User: The target is the Asp23/Gls24 family envelope stress response protein from Marmoricola endophyticus.

Target sequence: MAFRVHGVKETGPSYCRHVEGEALRRAVDAAMVPMVASLGGAGVLDAHWLPDRAGEPVVWLRVRTEIQRVELQAQAWLLPQVQVLLTRLSVPYAVIARLRLEVTSVEAEDDLLNG

Starting minibinder: RRRRRRRRSLRRAKRIMKRFLINKFFELEEEIEERLAGEDEDDEEEIIRSREIMRKLRIALRMFIRAVDEADDEDELEEIKDEFLRLLLRIVRR

In silico complex, binder last:
Amino acid sequence: MAFRVHGVKETGPSYCRHVEGEALRRAVDAAMVPMVASLGGAGVLDAHWLPDRAGEPVVWLRVRTEIQRVELQAQAWLLPQVQVLLTRLSVPYAVIARLRLEVTSVEAEDDLLNG
Amino acid sequence: RRRRRRRRSLRRAKRIMKRFLINKFFELEEEIEERLAGEDEDDEEEIIRSREIMRKLRIALRMFIRAVDEADDEDELEEIKDEFLRLLLRIVRR
């Protein structure tokens, strides 16, 4: 599908084009572990970084129960806290400024497999 | 040394597989959004059903991204892909 190729980095308004920003991806991936550790008191078990269809960053936080998911998803402090943690972990501002959060649960995952 | 090379190859295969899963999710997301845009805005039952499907698709994507991260070899990655696609079909049929 892709026709260009010289290993030349494409420079567009979006940093998520075909170079993908390897250093950026590495920084975000590395930040997930300490971020989860810092959010353990809120019940966060793990996290993943995924793009949406526009290429914008989405962080997925996983908790154990649906009650915890609803409670955590309702917390106004959650997004600012994630942004602060990622800032301390040297994640670039462009990622942090556009970040969205989603919360999921083990319970919802289990229901999906059994239902 | 062989183990190190295998780990690098597996890491690359995982990255490719995650992109595949995400792109399949995007295709379904787009189809559902197009269906909703063409629907009568008074069809509340269809809107509720489509929202439920989207919620399940997001859960499925998250589950299977984690499974990819935890896979030990490329054969497991292929099994994960097949299971994901089967689950997506089941979700859409509901």

Advisor: All structures and binding effects discussed here are computed predictions, not experimental measurements.

User: The first design makes R19Q, I22L, E31Q and R35F in binder helix 1. Ile22 grazes target Leu50 and Pro51; the others have no lasting contacts. What happens?

Advisor: Predicted affinity increases, and this becomes the parent sequence. The binder shifts: Leu22 rests on target Pro51, Phe35 on Met1, and Gln31 on Phe3 while hydrogen-bonding to the target's Arg4 backbone. Gln19 skims target Pro13 and Tyr15. Engaging the target's N-terminal stretch probably helps, though no single edit can be credited.

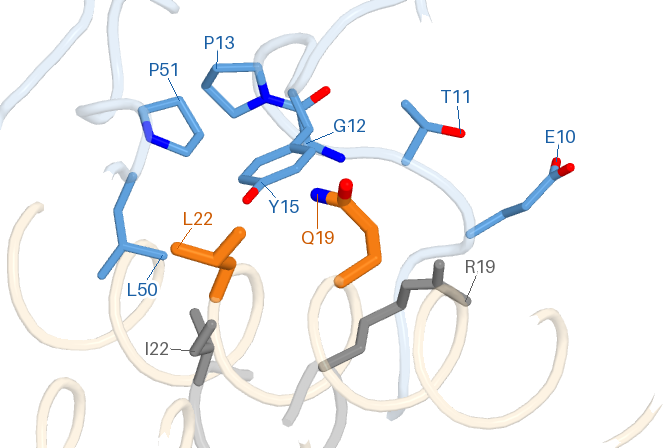
R19Q and I22L near target Pro13, Tyr15 and Pro51, with old side chains gray, new ones orange and target residues blue. Throughout, dashed lines are the polar contacts of just the one model drawn; some don't hold up in repeat predictions, and the text doesn't count them.

User: What about L28A, E33K, I65V and R66L? Leu28 touches target Phe3 and Val5, Glu33 pairs with target Arg53, and Ile65 meets target Leu50. Arg66 contacts target His48 and Arg62 and pairs with Glu109.

Advisor: Predicted binding is reduced, so the parent stays. Ala28 loses its contacts, Val65 hardly reaches target Leu50, Leu66 keeps only target His48, and Lys33 faces the similarly charged target Arg53. Lost salt bridges and thinner packing probably contribute.

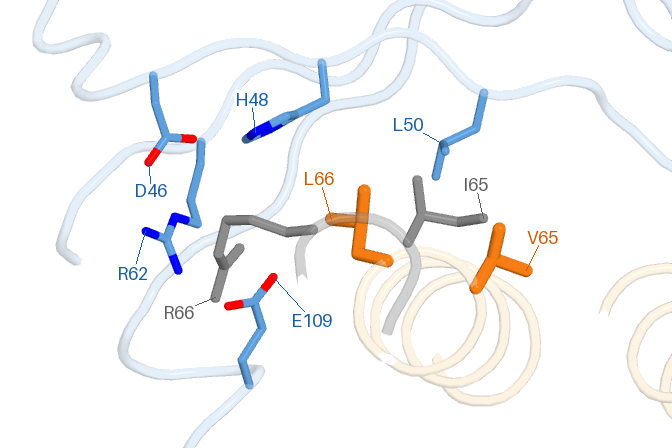
R66L and I65V near target His48, Leu50, Arg62 and Glu109.

User: And S50W, where the serine brushes target Met1?

Advisor: Predicted affinity decreases. Trp50 finds no stable partner, and binder Lys24 loses its hydrogen bonds to the target backbone. The bulky ring may disturb the neighboring fit.

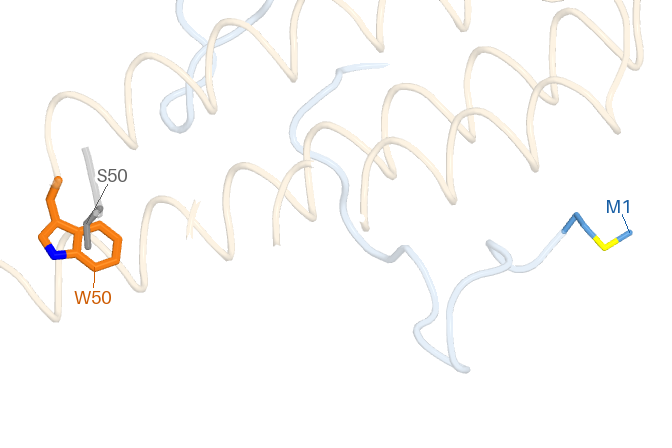
S50W beside target Met1.

User: Next are L28F, I65P and L87M. The old residues contact target Phe3 and Val5, Leu50, and Leu112, respectively.

Advisor: Predicted binding is greatly reduced. Those contacts survive except the one with target Val5. Proline, lacking a backbone amide hydrogen, may disrupt helix 2.

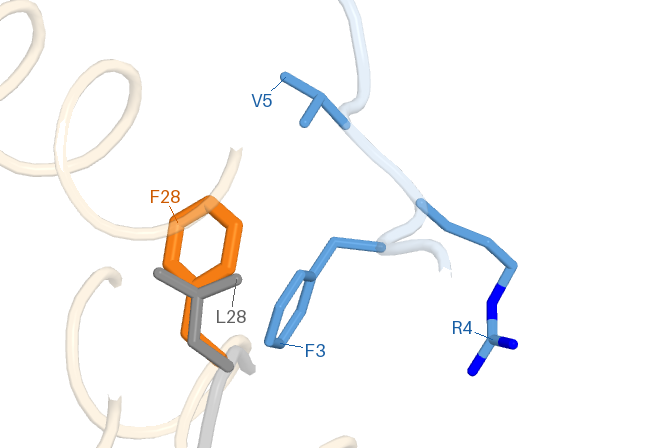
L28F near target Phe3, Arg4 and Val5.

User: How do F20I, E29S and L87A fare? Phe20 lies against target Val8, Glu29 pairs with target Arg53, and Leu87 touches target Leu112.

Advisor: Predicted affinity decreases sharply, and no reliable binding arrangement emerges. Removing a salt bridge while shrinking hydrophobic side chains could be responsible.

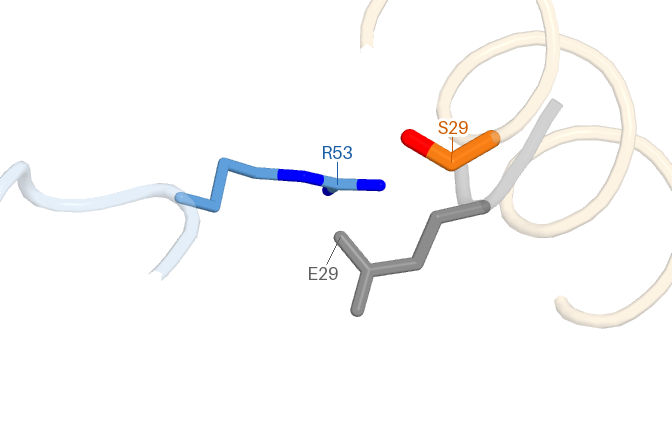
E29S beside target Arg53.

User: Consider Q31L, D69P and L89F. Gln31 contacts target Phe3 and the Arg4 backbone, Asp69 hydrogen-bonds to target His48, and Leu89 meets target Val5.

Advisor: There is a large decrease in predicted affinity, with the binder's placement too uncertain to assign contacts. Neither leucine nor proline can make the old side-chain hydrogen bonds, and proline may distort helix 2.

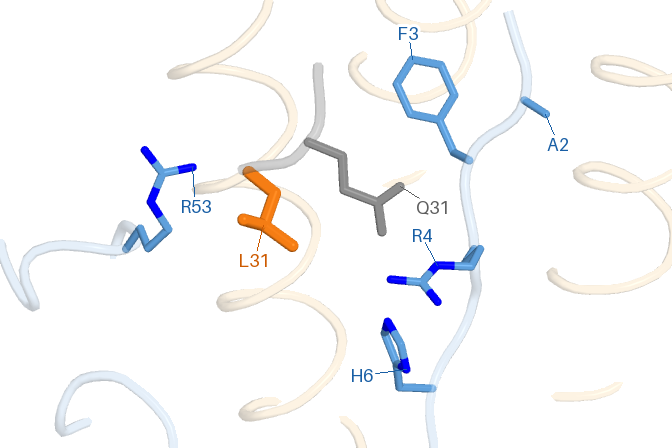
Q31L, overlaid on the parent's pose, near target Phe3, Arg4 and His6.

User: What does R62S do? The binder's Arg62, in helix 2, forms a salt bridge with target Asp46 and lies against His48 and Trp60.

Advisor: Predicted binding is improved, and the edit joins the parent sequence. The binder resettles, with Ser62 hydrogen-bonding to target His48 and still touching Trp60. Despite the lost salt bridge, a small polar residue seems to fit better against these strands.

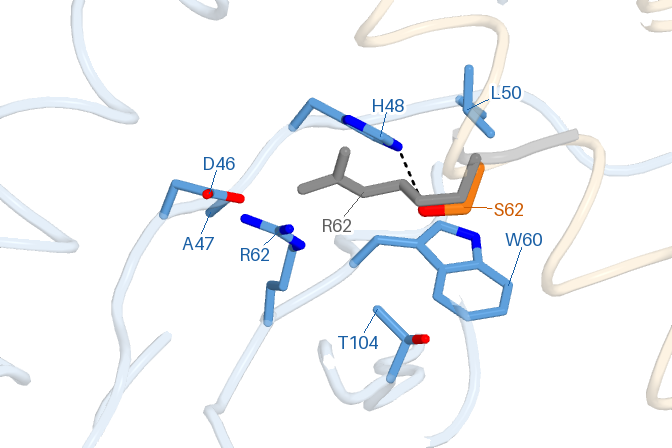
R62S near target Asp46, His48 and Trp60.

User: Now K24V, S50L and L89E, at positions with no persistent target contact in this parent?

Advisor: Predicted binding is essentially unchanged, so the parent is retained. Val24 reaches target Val5 and Leu50 reaches target Met1, while Glu89 has no partner. Added contacts need not bring a net gain.

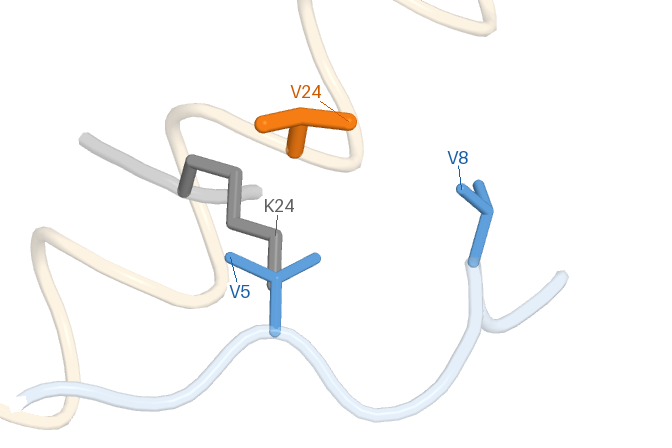
K24V near target Val5 and Val8.

User: And F84Y in helix 3, where the phenylalanine has no regular contact with the target?

Advisor: Predicted affinity stays about level, and the edit is not kept. The pose moves, but Tyr84 also stays off the target, probably leaving its hydroxyl little to contribute.

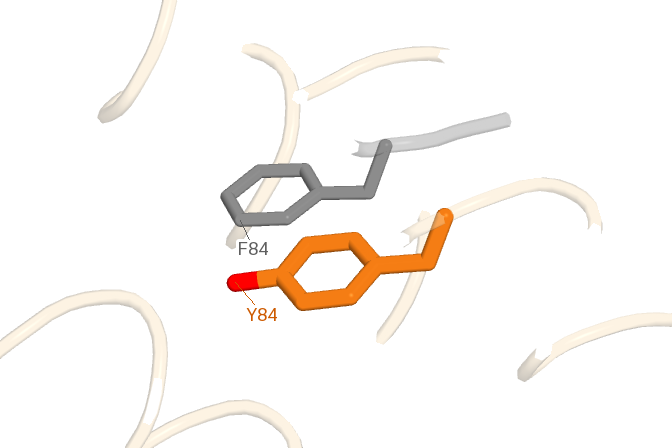
F84Y, with no target residue close enough to show.

User: What of Q19I, E33M and L87M? Gln19 skims target Pro13 and Tyr15, Glu33 pairs with target Arg53, and Leu87 touches target Leu112.

Advisor: This design's predicted affinity decreases. Ile19 loses contact and Met33 only grazes target Arg53, although Met87 adds target Leu113. Losing the salt bridge, along with binder Ser62's hydrogen bond, may outweigh that gain.

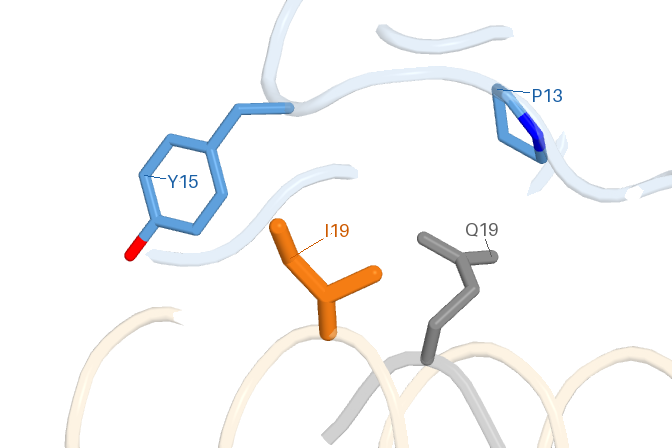
Q19I near target Pro13 and Tyr15.

User: What about S62W? The serine hydrogen-bonds to target His48 and touches Trp60.

Advisor: Predicted binding is strongly reduced. Trp62 contacts target His48, Trp60, Arg62 and Thr104, but the hydrogen bond disappears and the binder moves. With serine also outperforming arginine, space here looks limited.

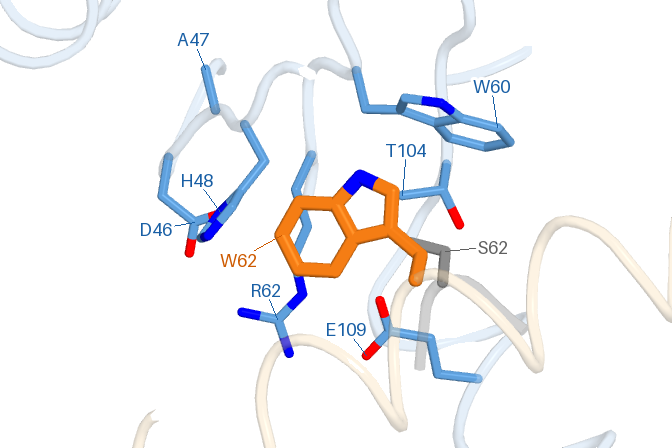
S62W among target His48, Trp60, Arg62 and Thr104.

User: Take L22G, F26P and R58M. Leu22 rests on target Tyr15 and Pro51, Phe26 on target Asp52 and Arg53, and Arg58 on target Trp60.

Advisor: Predicted affinity decreases steeply. Met58 keeps target Trp60 and adds Glu102, but Gly22 loses its contacts and Pro26 scarcely reaches target Arg53. Glycine and proline remove packing surface and probably destabilize helix 1.

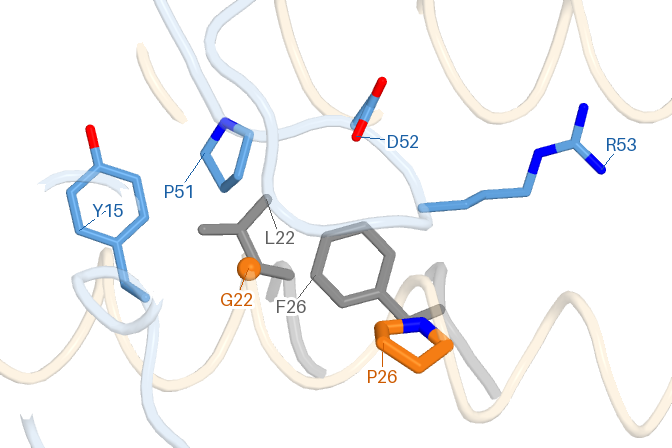
F26P and L22G near target Tyr15, Pro51, Asp52 and Arg53.

User: And E29R, R55I and L87I? Glu29 pairs with target Arg53, Arg55 pairs with target Glu66 near Arg69, and Leu87 meets target Leu112.

Advisor: Predicted binding is severely reduced, without a dependable model of the complex. Neither salt bridge can survive these edits, and binder Arg29 would plausibly repel target Arg53.

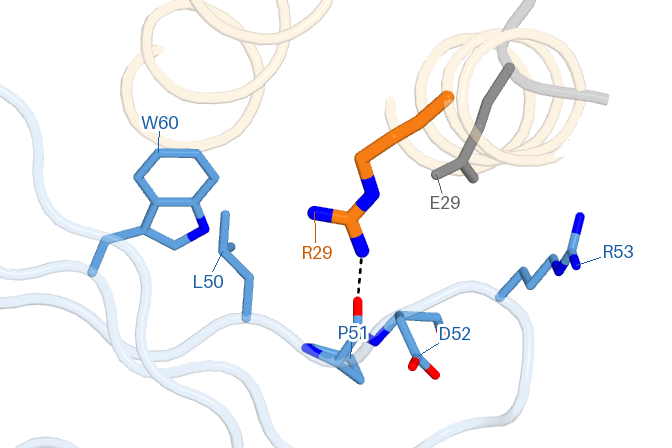
E29R near target Asp52 and Arg53.

User: How about Q19K, E29Q and S62Q? Gln19 grazes target Pro13 and Tyr15, Glu29 pairs with target Arg53, and Ser62 contacts target His48 and Trp60.

Advisor: The decrease in predicted affinity is large. Lys19 and Gln29 lose contact, while Gln62 touches target Trp60 and hydrogen-bonds to His48 and Glu109. The binder shifts, and its Glu27 and Glu30 take over pairing with target Arg53. Lost charge at 29 or added bulk at 62 may be the cause.

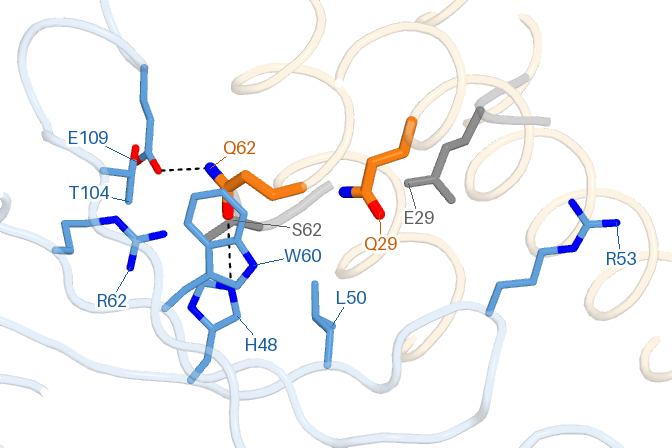
S62Q and E29Q near target His48, Arg53, Trp60 and Glu109.

User: What follows from E27D, I65T and K81R? Ile65 lies against target Leu50; the others have no lasting partners.

Advisor: Predicted affinity increases, making this the parent sequence. In a shifted pose, Asp27 hydrogen-bonds to target His6 and forms a salt bridge with Lys9. Thr65 retains target Leu50, and Arg81 stays off the interface. Anchoring the target's N-terminal loop is a likely reason, though Asp27 is not tested alone.

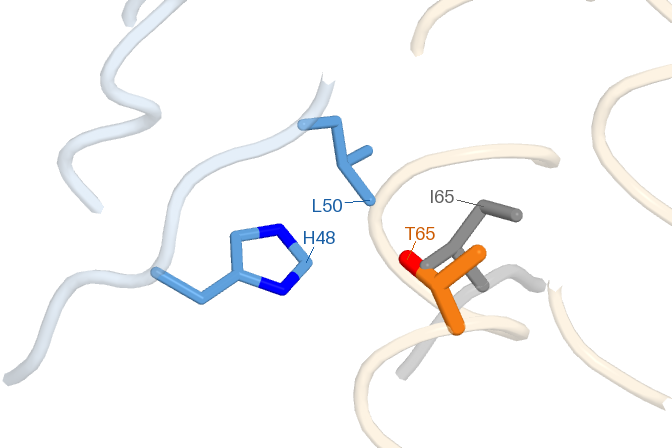
I65T near target His48 and Leu50.

User: Next come F26Y, I53E, R55Y and K56L. Phe26 contacts target Gly12, Pro13 and Pro51 through Arg53. Ile53 touches target Phe3, Lys56 touches target Leu112, and Arg55 is unengaged.

Advisor: Predicted binding is much reduced. Tyr26 hydrogen-bonds to the target backbone but leaves Gly12 and Pro13, and Glu53 loses target Phe3. Tyr55 hydrogen-bonds to target Glu66 and Arg69; Leu56 keeps its partner. The new polar contacts apparently cannot replace the lost nonpolar packing.

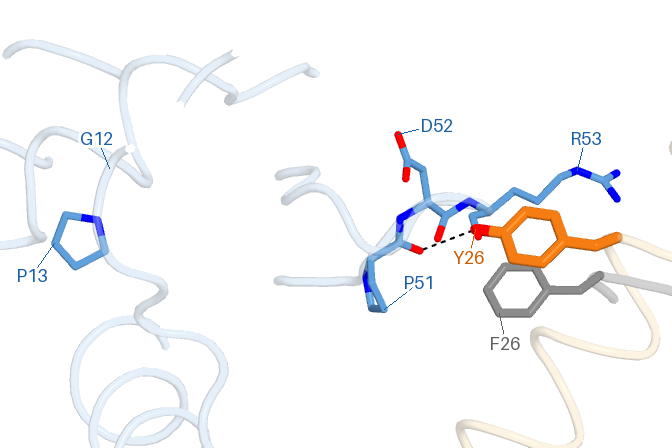
F26Y among target Gly12, Pro13, Pro51, Asp52 and Arg53.

User: And R11W, D27N, Q31F and M63E? Arg11 lies against target Arg26, Asp27 engages target His6 and Lys9, Gln31 bonds to the target's Arg4 backbone, and Met63 touches target Glu109 and Leu113.

Advisor: Here predicted affinity decreases. Trp11 meets target Glu22, but Asn27 merely brushes target Phe3 and Phe31 loses contact. Glu63 pairs with target Arg62 while sitting against the negative Glu109. Weaker loop anchoring and charge repulsion are plausible causes.

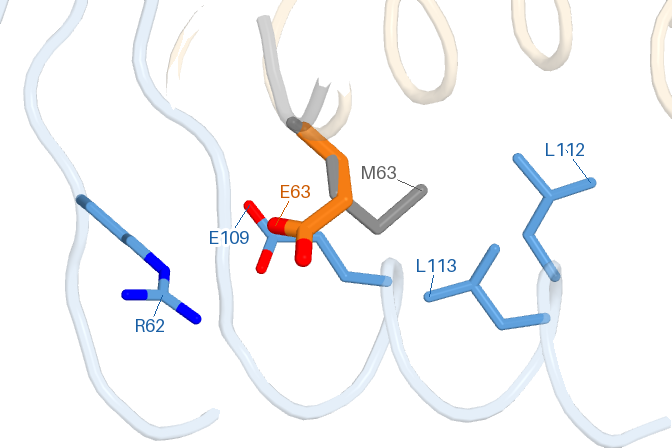
M63E near target Arg62, Glu109 and Leu113.

User: What about L22H, T65I and L87F? Leu22 rests on target Ser14 and Pro51, Thr65 on target Leu50, and Leu87 on target Leu112.

Advisor: Predicted binding is substantially reduced. His22 touches target Leu50 and Pro51, Ile65 moves to target His48, and Phe87 keeps its partner. Binder Arg15 and Gln19 lose their hold on target Tyr15 and Ser14, which may matter, but the contacts do not clearly explain so large a drop.

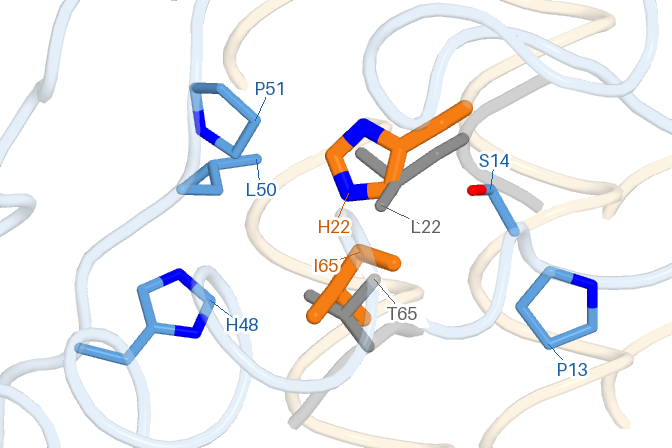
L22H and T65I near target Ser14, His48, Leu50 and Pro51.

User: Which design is best overall, and what does this target want?

Advisor: The best carries R19Q, I22L, E27D, E31Q, R35F, R62S, I65T and K81R. Its predicted binding is greatly improved over the start, with a confidently modelled interface.

Final sequence: RRRRRRRRSLRRAKRIMKQFLLNKFFDLEEQIEEFLAGEDEDDEEEIIRSREIMRKLRIALSMFTRAVDEADDEDELEEIRDEFLRLLLRIVRR

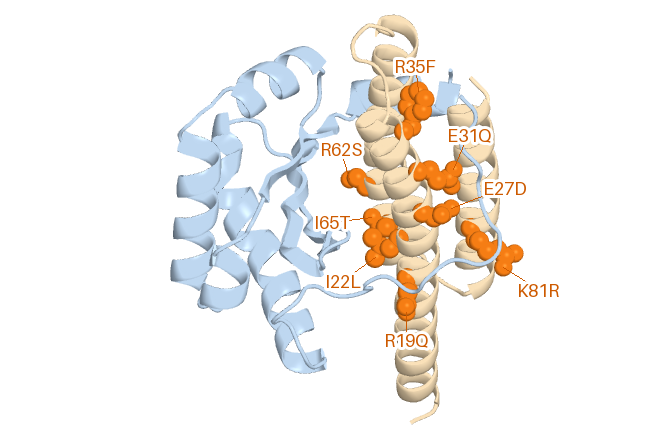
The final complex, with the target pale blue, the binder pale orange and side chains differing from the start as orange spheres.

In helix 1, the predictions favor Leu22 and Phe26 against target Pro51 and its neighbors, and hydrophobic Leu28 and Phe35 against the target's N-terminus. They also favor Asp27 beside target His6 and Lys9, Gln31 at the target's Arg4 backbone, and acidic residues at 29 and 33 facing target Arg53.

In helices 2 and 3, they favor a small polar residue at 62 by target His48, Thr65 on target Leu50, Arg66 paired with target Glu109, and nonpolar Ile59, Met63 and Leu87 over target Leu112 and Leu113.

They disfavor helical prolines, tryptophan at binder positions 50 and 62, and removing the acids at 27, 29 or 33. Most of these preferences rest on combined edits; serine at 62 is the only gain shown in isolation.